# A nanobody against a putative pre-16S rRNA nuclease

An arginine projects from a helix of the target, a putative pre-16S rRNA nuclease from Pseudomonadota. Around it lie more arginines, two acidic residues and the edge of a strand.

Target sequence: MATLLGFDYGSHKIGVAVGQTLTQSANPLTTLGNRRGKPDWERIGTLIEEWQPDALVVGHPFEMTDREANNAEPAKRFARQLHGRYHLPVHLIDERLTTRAAWLDLGAEAARDPTRVDAWAAKLILETWLRQ

Starting nanobody: QVQLVESGGGLVQPGGSLRLSCAASGFTFSKETMNWVRQPPGKGLEWVSDIDGGGDDTTYVDSVEGRFTIIRDNDKKMVYLQMTSLKTEDTAVYYCAKDNPTHVFRDGDHEGQGTQVTVSS

In silico complex, binder last:
Amino acid sequence: MATLLGFDYGSHKIGVAVGQTLTQSANPLTTLGNRRGKPDWERIGTLIEEWQPDALVVGHPFEMTDREANNAEPAKRFARQLHGRYHLPVHLIDERLTTRAAWLDLGAEAARDPTRVDAWAAKLILETWLRQ
Amino acid sequence: QVQLVESGGGLVQPGGSLRLSCAASGFTFSKETMNWVRQPPGKGLEWVSDIDGGGDDTTYVDSVEGRFTIIRDNDKKMVYLQMTSLKTEDTAVYYCAKDNPTHVFRDGDHEGQGTQVTVSS
Repeated sequence: MATLLGFDYGSHKIGVAVGQTLTQSANPLTTLGNRRGKPDWERIGTLIEEWQPDALVVGHPFEMTDREANNAEPAKRFARQLHGRYHLPVHLIDERLTTRAAWLDLGAEAARDPTRVDAWAAKLILETWLRQ
Repeated sequence: QVQLVESGGGLVQPGGSLRLSCAASGFTFSKETMNWVRQPPGKGLEWVSDIDGGGDDTTYVDSVEGRFTIIRDNDKKMVYLQMTSLKTEDTAVYYCAKDNPTHVFRDGDHEGQGTQVTVSS
């Protein structure tokens, strides 16, 4: 059984979720600040110390053009920084692998509580990786 | 077949400088983000730096920022790592690498033999 943290990287906010390989499920944890590529590393470090994950998962947006593919690069750089700072395995997942039904469920959750959207997205990203 | 050949390592004293080179073949070099990664003795791979395909956008791990510079030459299909102010903690085998689509670098992900950098008095 392994514990993972999942991240939904955005230019202003980073959603975080925690999951388990045994159950193939995740729960939203929190939303962190991000200021133009300056993630809240202090809080990320606190979460890693608290949860002691065995690995990390970062979702990235898919784009259809070379310019749009470059829009995924900030998330990939965040993933590399996680690896460099914490020396943990870091996995990448293409957000297209999350089902349409799961994204519609996110929309429903966002309507109920918009402040949780990023953490719920991280949950879906992490569950997609866990169930692949 | 993708080939990445690292060179330029050696033995230097703390505070010294080295320039590593990486010759690439077997893929569309100018479209790939290129990375330097390193493996310290008895440890796993650590990401060090990256550079986008155009060479305009570079990123470094905090411990080397300000000391190392990544450079690419798309005409020669070369990536370089200019290292200055070297510390004993920089001792490692250094590899250049393409991005992996499913994970950030781990043991066995390198394609070349690497080049040894040893910083020791």

Numbering is sequential along each chain, with no antibody scheme. That arginine is target R80, which initially meets binder W47, D50, D99 and V104. All structures and outcomes here are computed, and none has been checked by experiment. Each mutant is made by editing the running best, at first the starting nanobody.

## CDR3 and the framework

Q: True or false: T to D at position 59, with T to L at position 102, strengthens binding.

A: False; predicted binding gets weaker. Binder T59 hydrogen-bonds to target R77, and T102, in the CDR3 loop, pairs backbone to backbone with target L92. The mutant cannot be placed reliably, and neither edit can be blamed alone.

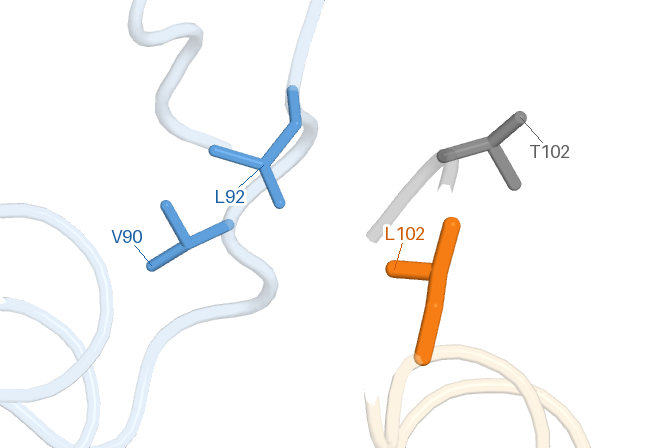
T to L at position 102, overlaid on the earlier pose near target V90 and L92, with the old side chain gray, the new one orange and target residues blue. Throughout, dashed lines are the polar contacts of just the one model drawn; a bond that most other predictions lack is treated as absent in the text.

Q: Might N to L at position 35, with V to W at position 104, be expected to weaken binding?

A: Yes, poorer binding is expected. Binder V104 nestles among target A79, R80, H83 and V90, while N35 grazes R80. Tryptophan may be too bulky for that space, but the edits come together and the new pose is uncertain.

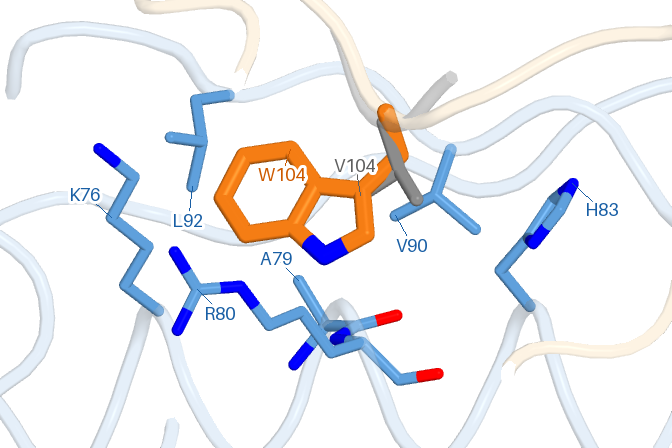
V to W at position 104, with target K76, A79, R80, H83, V90 and L92.

Q: I need a binder at least as good as the running best. Does T to A at position 102 clear that bar?

A: No, it is predicted to fall short. Alanine could in principle keep the backbone bond to target L92, yet no dependable pose emerges. Threonine's branched side chain may favor the extended shape that this pairing needs.

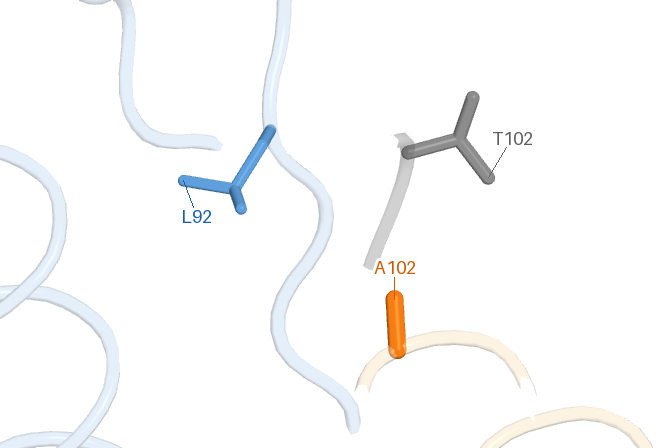
T to A at position 102, overlaid on the earlier pose beside target L92.

Q: Does H to S at position 103 leave binding better or worse than the running best?

A: Worse, by prediction. Binder H103 only brushes target V90, H91 and L92, and the mutant's placement is unclear, so the contacts do not explain the loss.

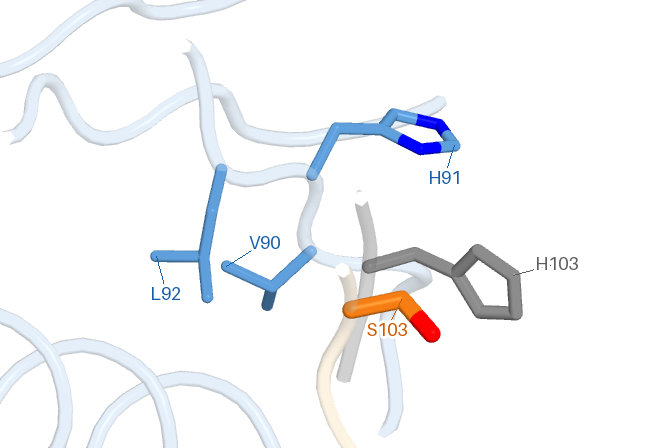
H to S at position 103, with target V90, H91 and L92.

## CDR1, CDR2 and the helical face

Q: Is the mutant with G to R at position 53 a poorer binder than the running best?

A: No, it is modelled as a better one. Glycine makes no lasting contact, whereas arginine reaches from CDR2 to form a salt bridge with target D66. That added charge pair probably explains the gain, and the edit is carried forward.

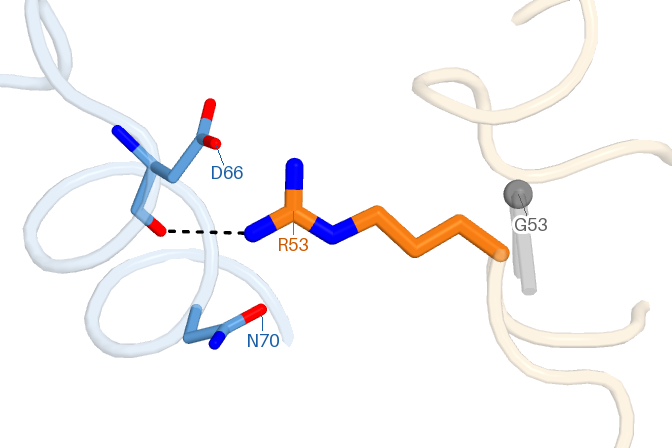
G to R at position 53, with target D66 and N70.

Q: True or false: T to S at position 33, with R to K at position 53, strengthens binding.

A: False; computed binding is essentially unchanged. Serine drops threonine's hydrogen bond to target E73, and lysine trades the D66 salt bridge for a faint touch on target N70. Binder T59 also loses its hydrogen bond to target R77. The contacts leave it unclear why this costs so little. The running best keeps T33 and R53.

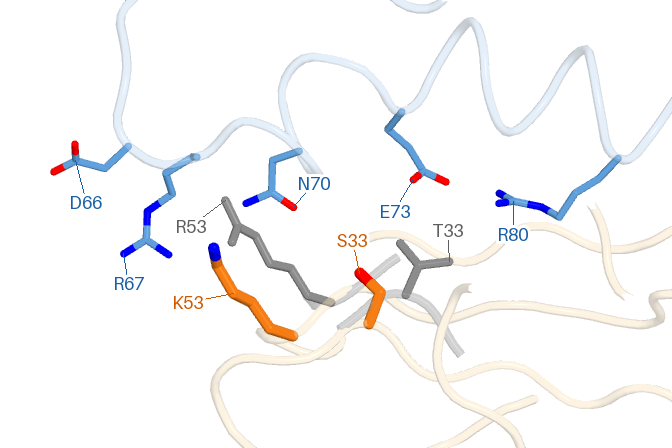
R to K at position 53 and T to S at position 33, with target D66, R67, N70, E73 and R80.

Q: Might K to N at position 31 be expected to weaken binding?

A: No; predicted binding is similar. Binder K31, in CDR1, only skims target D66, so little seems lost when asparagine makes no regular contact. K31 stays.

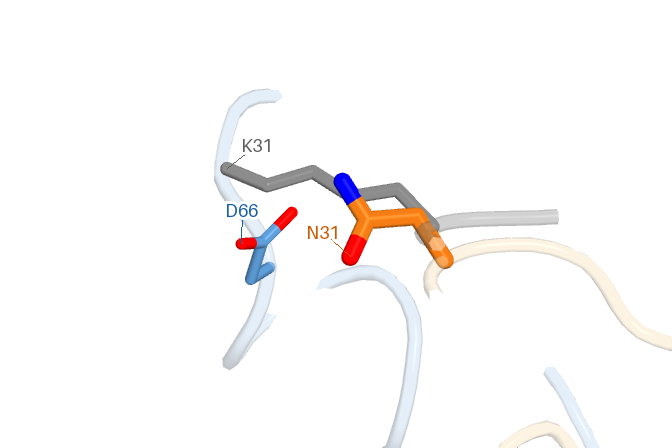
K to N at position 31, with target D66.

Q: Does N to Y at position 35, with D to W at position 50, at least match the running best?

A: No, it is predicted to fall far short. Binder D50 forms salt bridges with target R77 and R80, and N35 lies at the fringe of R80. The mutant has no trustworthy pose. Lost charge and added aromatic bulk are both plausible causes.

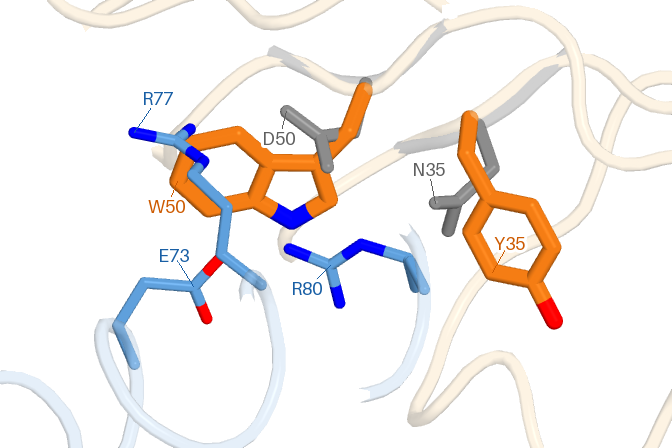
D to W at position 50 and N to Y at position 35, overlaid on the earlier pose near target E73, R77 and R80.

Q: Does D to E at position 52, with R to N at position 106, leave binding better or worse?

A: Worse, as modelled. Either acid at position 52 merely grazes target R77, asparagine loses a slight touch on target H91, and binder T59 gains packing against target Q81. These small shifts do not account for the decline.

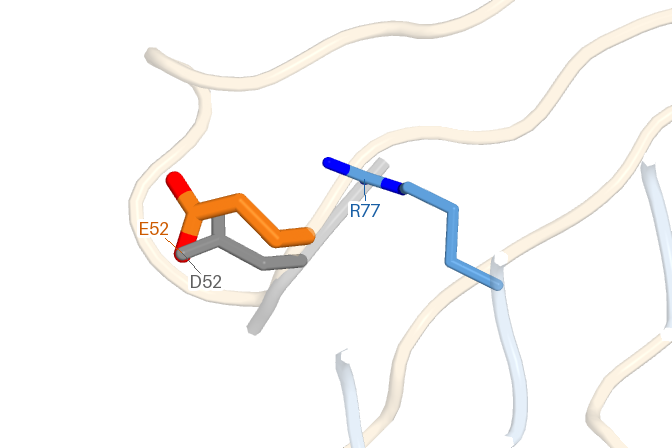
D to E at position 52, with target R77.

## CDR3 along the strand

Q: Is the mutant with V to I at position 104 a poorer binder than the running best?

A: No, it is predicted to be equivalent. Isoleucine keeps valine's packing and its backbone bond to target V90, and also reaches target L92. The space apparently accepts an extra carbon without rewarding it. V104 stays.

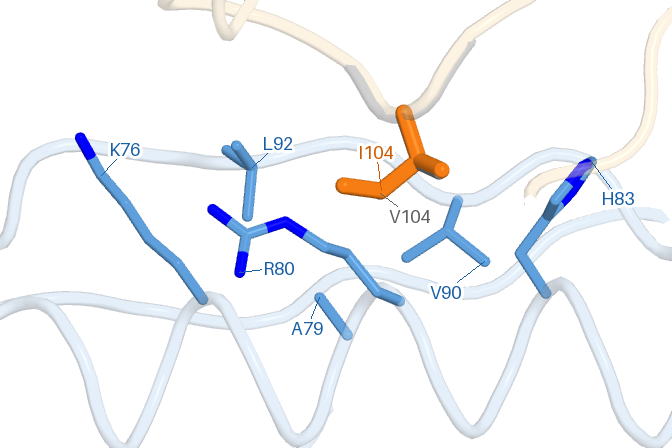
V to I at position 104, with target K76, A79, R80, H83, V90 and L92.

Q: True or false: N to M at position 100 strengthens binding.

A: False; computed binding gets much weaker. Binder N100 hardly meets target L92, and the mutant cannot be positioned with confidence. The contacts offer no explanation, though asparagine may help shape CDR3.

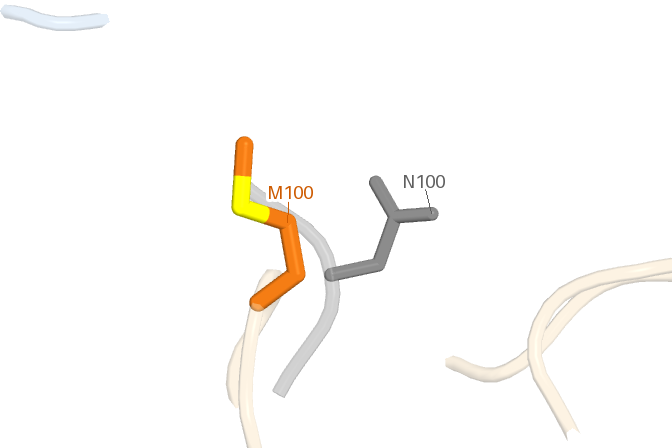
N to M at position 100, overlaid on the earlier pose, with no target residue near enough to draw.

Q: Might H to M at position 103 be expected to weaken binding?

A: Yes, far poorer binding is expected. Histidine's light contact with the target strand gives way to an uncertain pose. Since serine also fares worse here, the ring itself may support the loop.

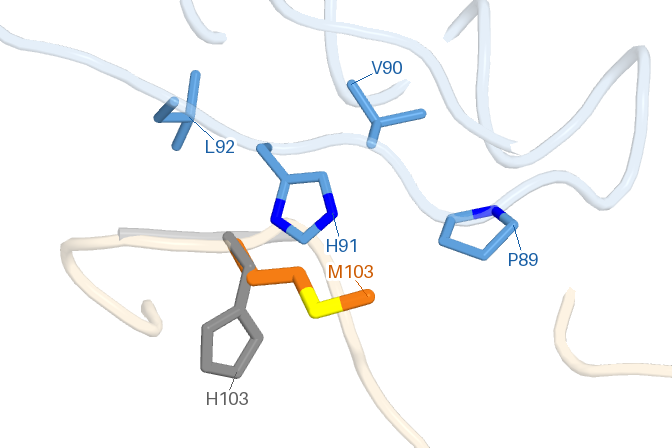
H to M at position 103, with target P89, V90, H91 and L92.

## Around target R77 and R80

Q: Is the mutant with D to Y at position 50 and D to L at position 52 at least as good as the running best?

A: No, its predicted binding falls far below. No reliable pose is found. Losing binder D50's two salt bridges seems likelier to matter than losing D52's glancing contact with target R77, but the edits are not separated.

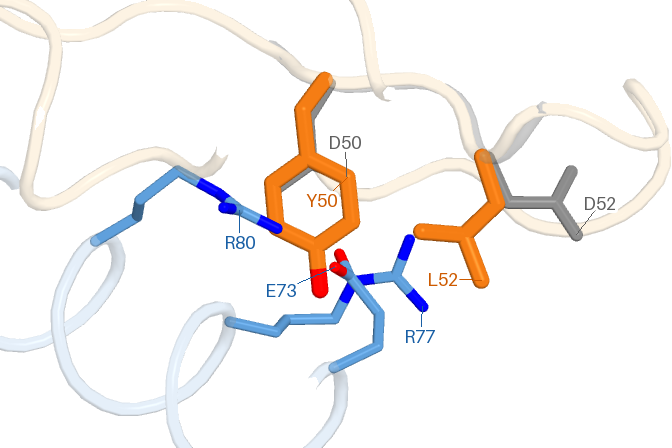
D to Y at position 50 and D to L at position 52, overlaid on the earlier pose near target E73, R77 and R80.

Q: Does D to N at position 52, with D to S at position 57, leave binding better or worse?

A: Better, by prediction. Binder S57 keeps the backbone bond to target R77 and replaces aspartate's salt bridge with a hydrogen bond. N52 still only brushes R77, and binder T59 gains packing against target Q81. Thinning the cluster of acids near binder D50 may ease repulsion, though neither edit earns the credit alone. Both are carried forward.

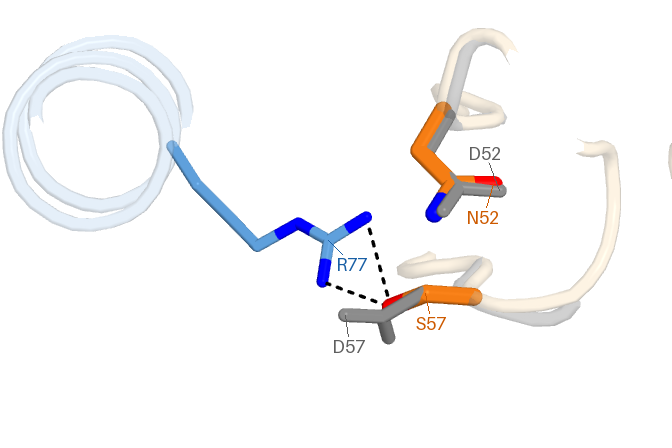
D to S at position 57 and D to N at position 52, with target R77.

Q: Is the mutant with D to Q at position 99 a poorer binder than the running best?

A: No, it is modelled as a far better one. Binder D99 forms a salt bridge with target R80 but sits close to the negative target E73. Neutral glutamine hydrogen-bonds to R80 and rests against it, probably gaining by removing the repulsion. Binder K31 and R53 now lean on target D66 and N70 respectively, while T59 loses its R77 hydrogen bond and Q81 packing. The edit is carried forward.

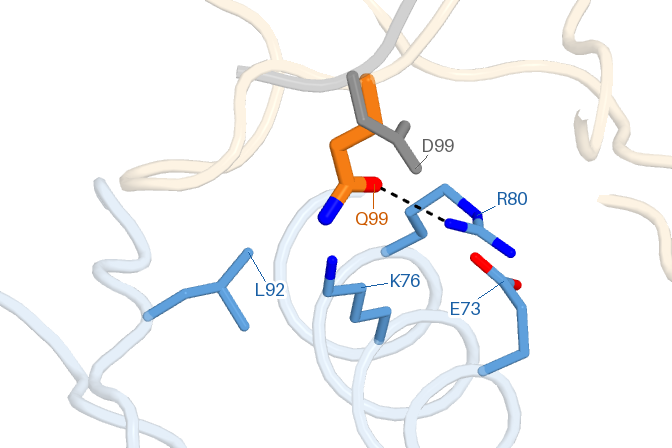
D to Q at position 99, with target E73, K76, R80 and L92.

Q: True or false: F to I at position 105 strengthens binding.

A: False; predicted binding gets much weaker. Binder F105 lies against target R80, and the mutant has no dependable placement. A flat aromatic ring likely suits arginine in a way that branched isoleucine cannot.

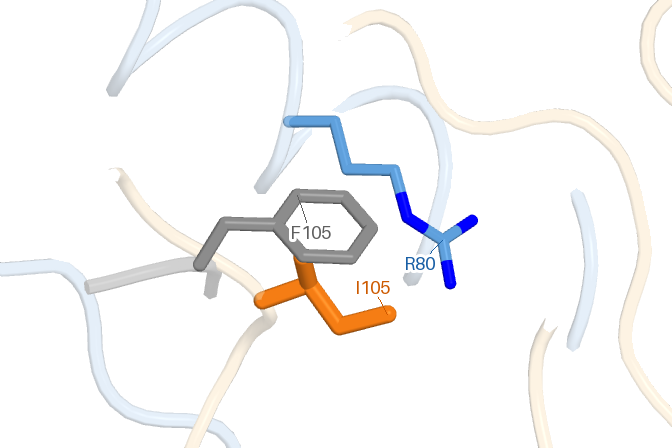
F to I at position 105, with target R80.

Q: Might Q to D at position 99, with V to I at position 104, be expected to weaken binding?

A: Yes, far poorer binding is expected. Aspartate restores both the R80 salt bridge and the like charge beside target E73, while binder K31, T33 and W47 lose packing on target D66, E73 and Q81. Isoleucine keeps valine's contacts and makes little difference when tried alone, which points to position 99.

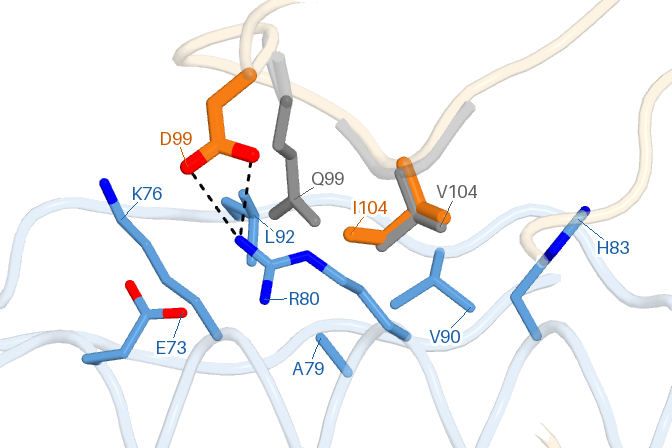
V to I at position 104 and Q to D at position 99, with target residues including E73, R80 and V90.

Q: Does D to E at position 50, with S to D at position 57, at least match the running best?

A: No, it is computed to fall far short. Binder D50 and S57 both engage target R77, and the mutant's pose is unresolved. Longer glutamate may fit poorly between target R77 and R80, and D57 may renew the crowding of acids, but their shares are unknown.

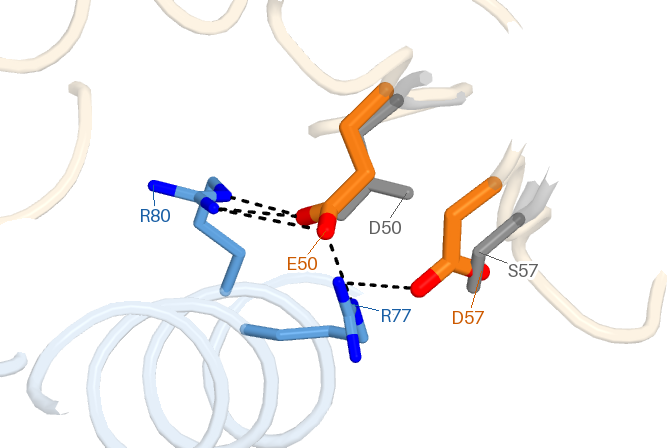
D to E at position 50 and S to D at position 57, with target R77 and R80.

## The whole interface

The best design overall differs from the start by N52, R53, S57 and Q99, and is predicted to bind far better.

Final nanobody: QVQLVESGGGLVQPGGSLRLSCAASGFTFSKETMNWVRQPPGKGLEWVSDINRGGDSTTYVDSVEGRFTIIRDNDKKMVYLQMTSLKTEDTAVYYCAKQNPTHVFRDGDHEGQGTQVTVSS

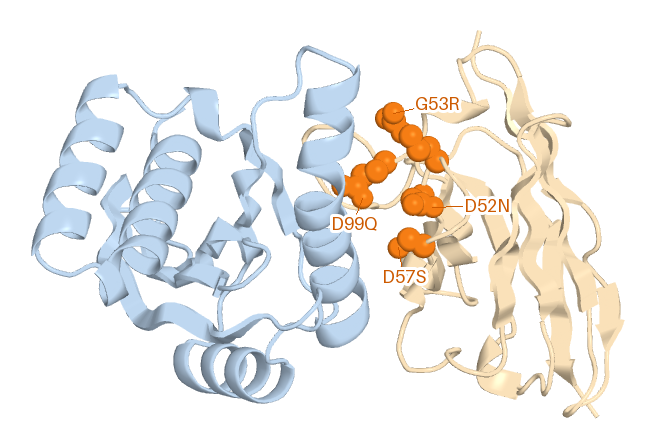
The final complex, with the target pale blue, the binder pale orange and side chains that differ from the start as orange spheres.

The predictions favor surrounding target R80 with varied binder chemistry: a short acid at position 50 that also pairs with target R77, neutral glutamine at 99, and the aromatic rings of W47 and F105. They favor arginine over glycine at 53, facing target D66, and neutral polar residues at 52 and 57 taken together. Along the target strand, they favor backbone pairing through threonine at 102 and valine or isoleucine at 104, with binder N100 and H103 retained despite their light contacts.

They disfavor an acid at position 99 beside target E73, the loss of the ring at 105, and, at least in the combinations tried, bulky aromatics at 35, 50 or 104.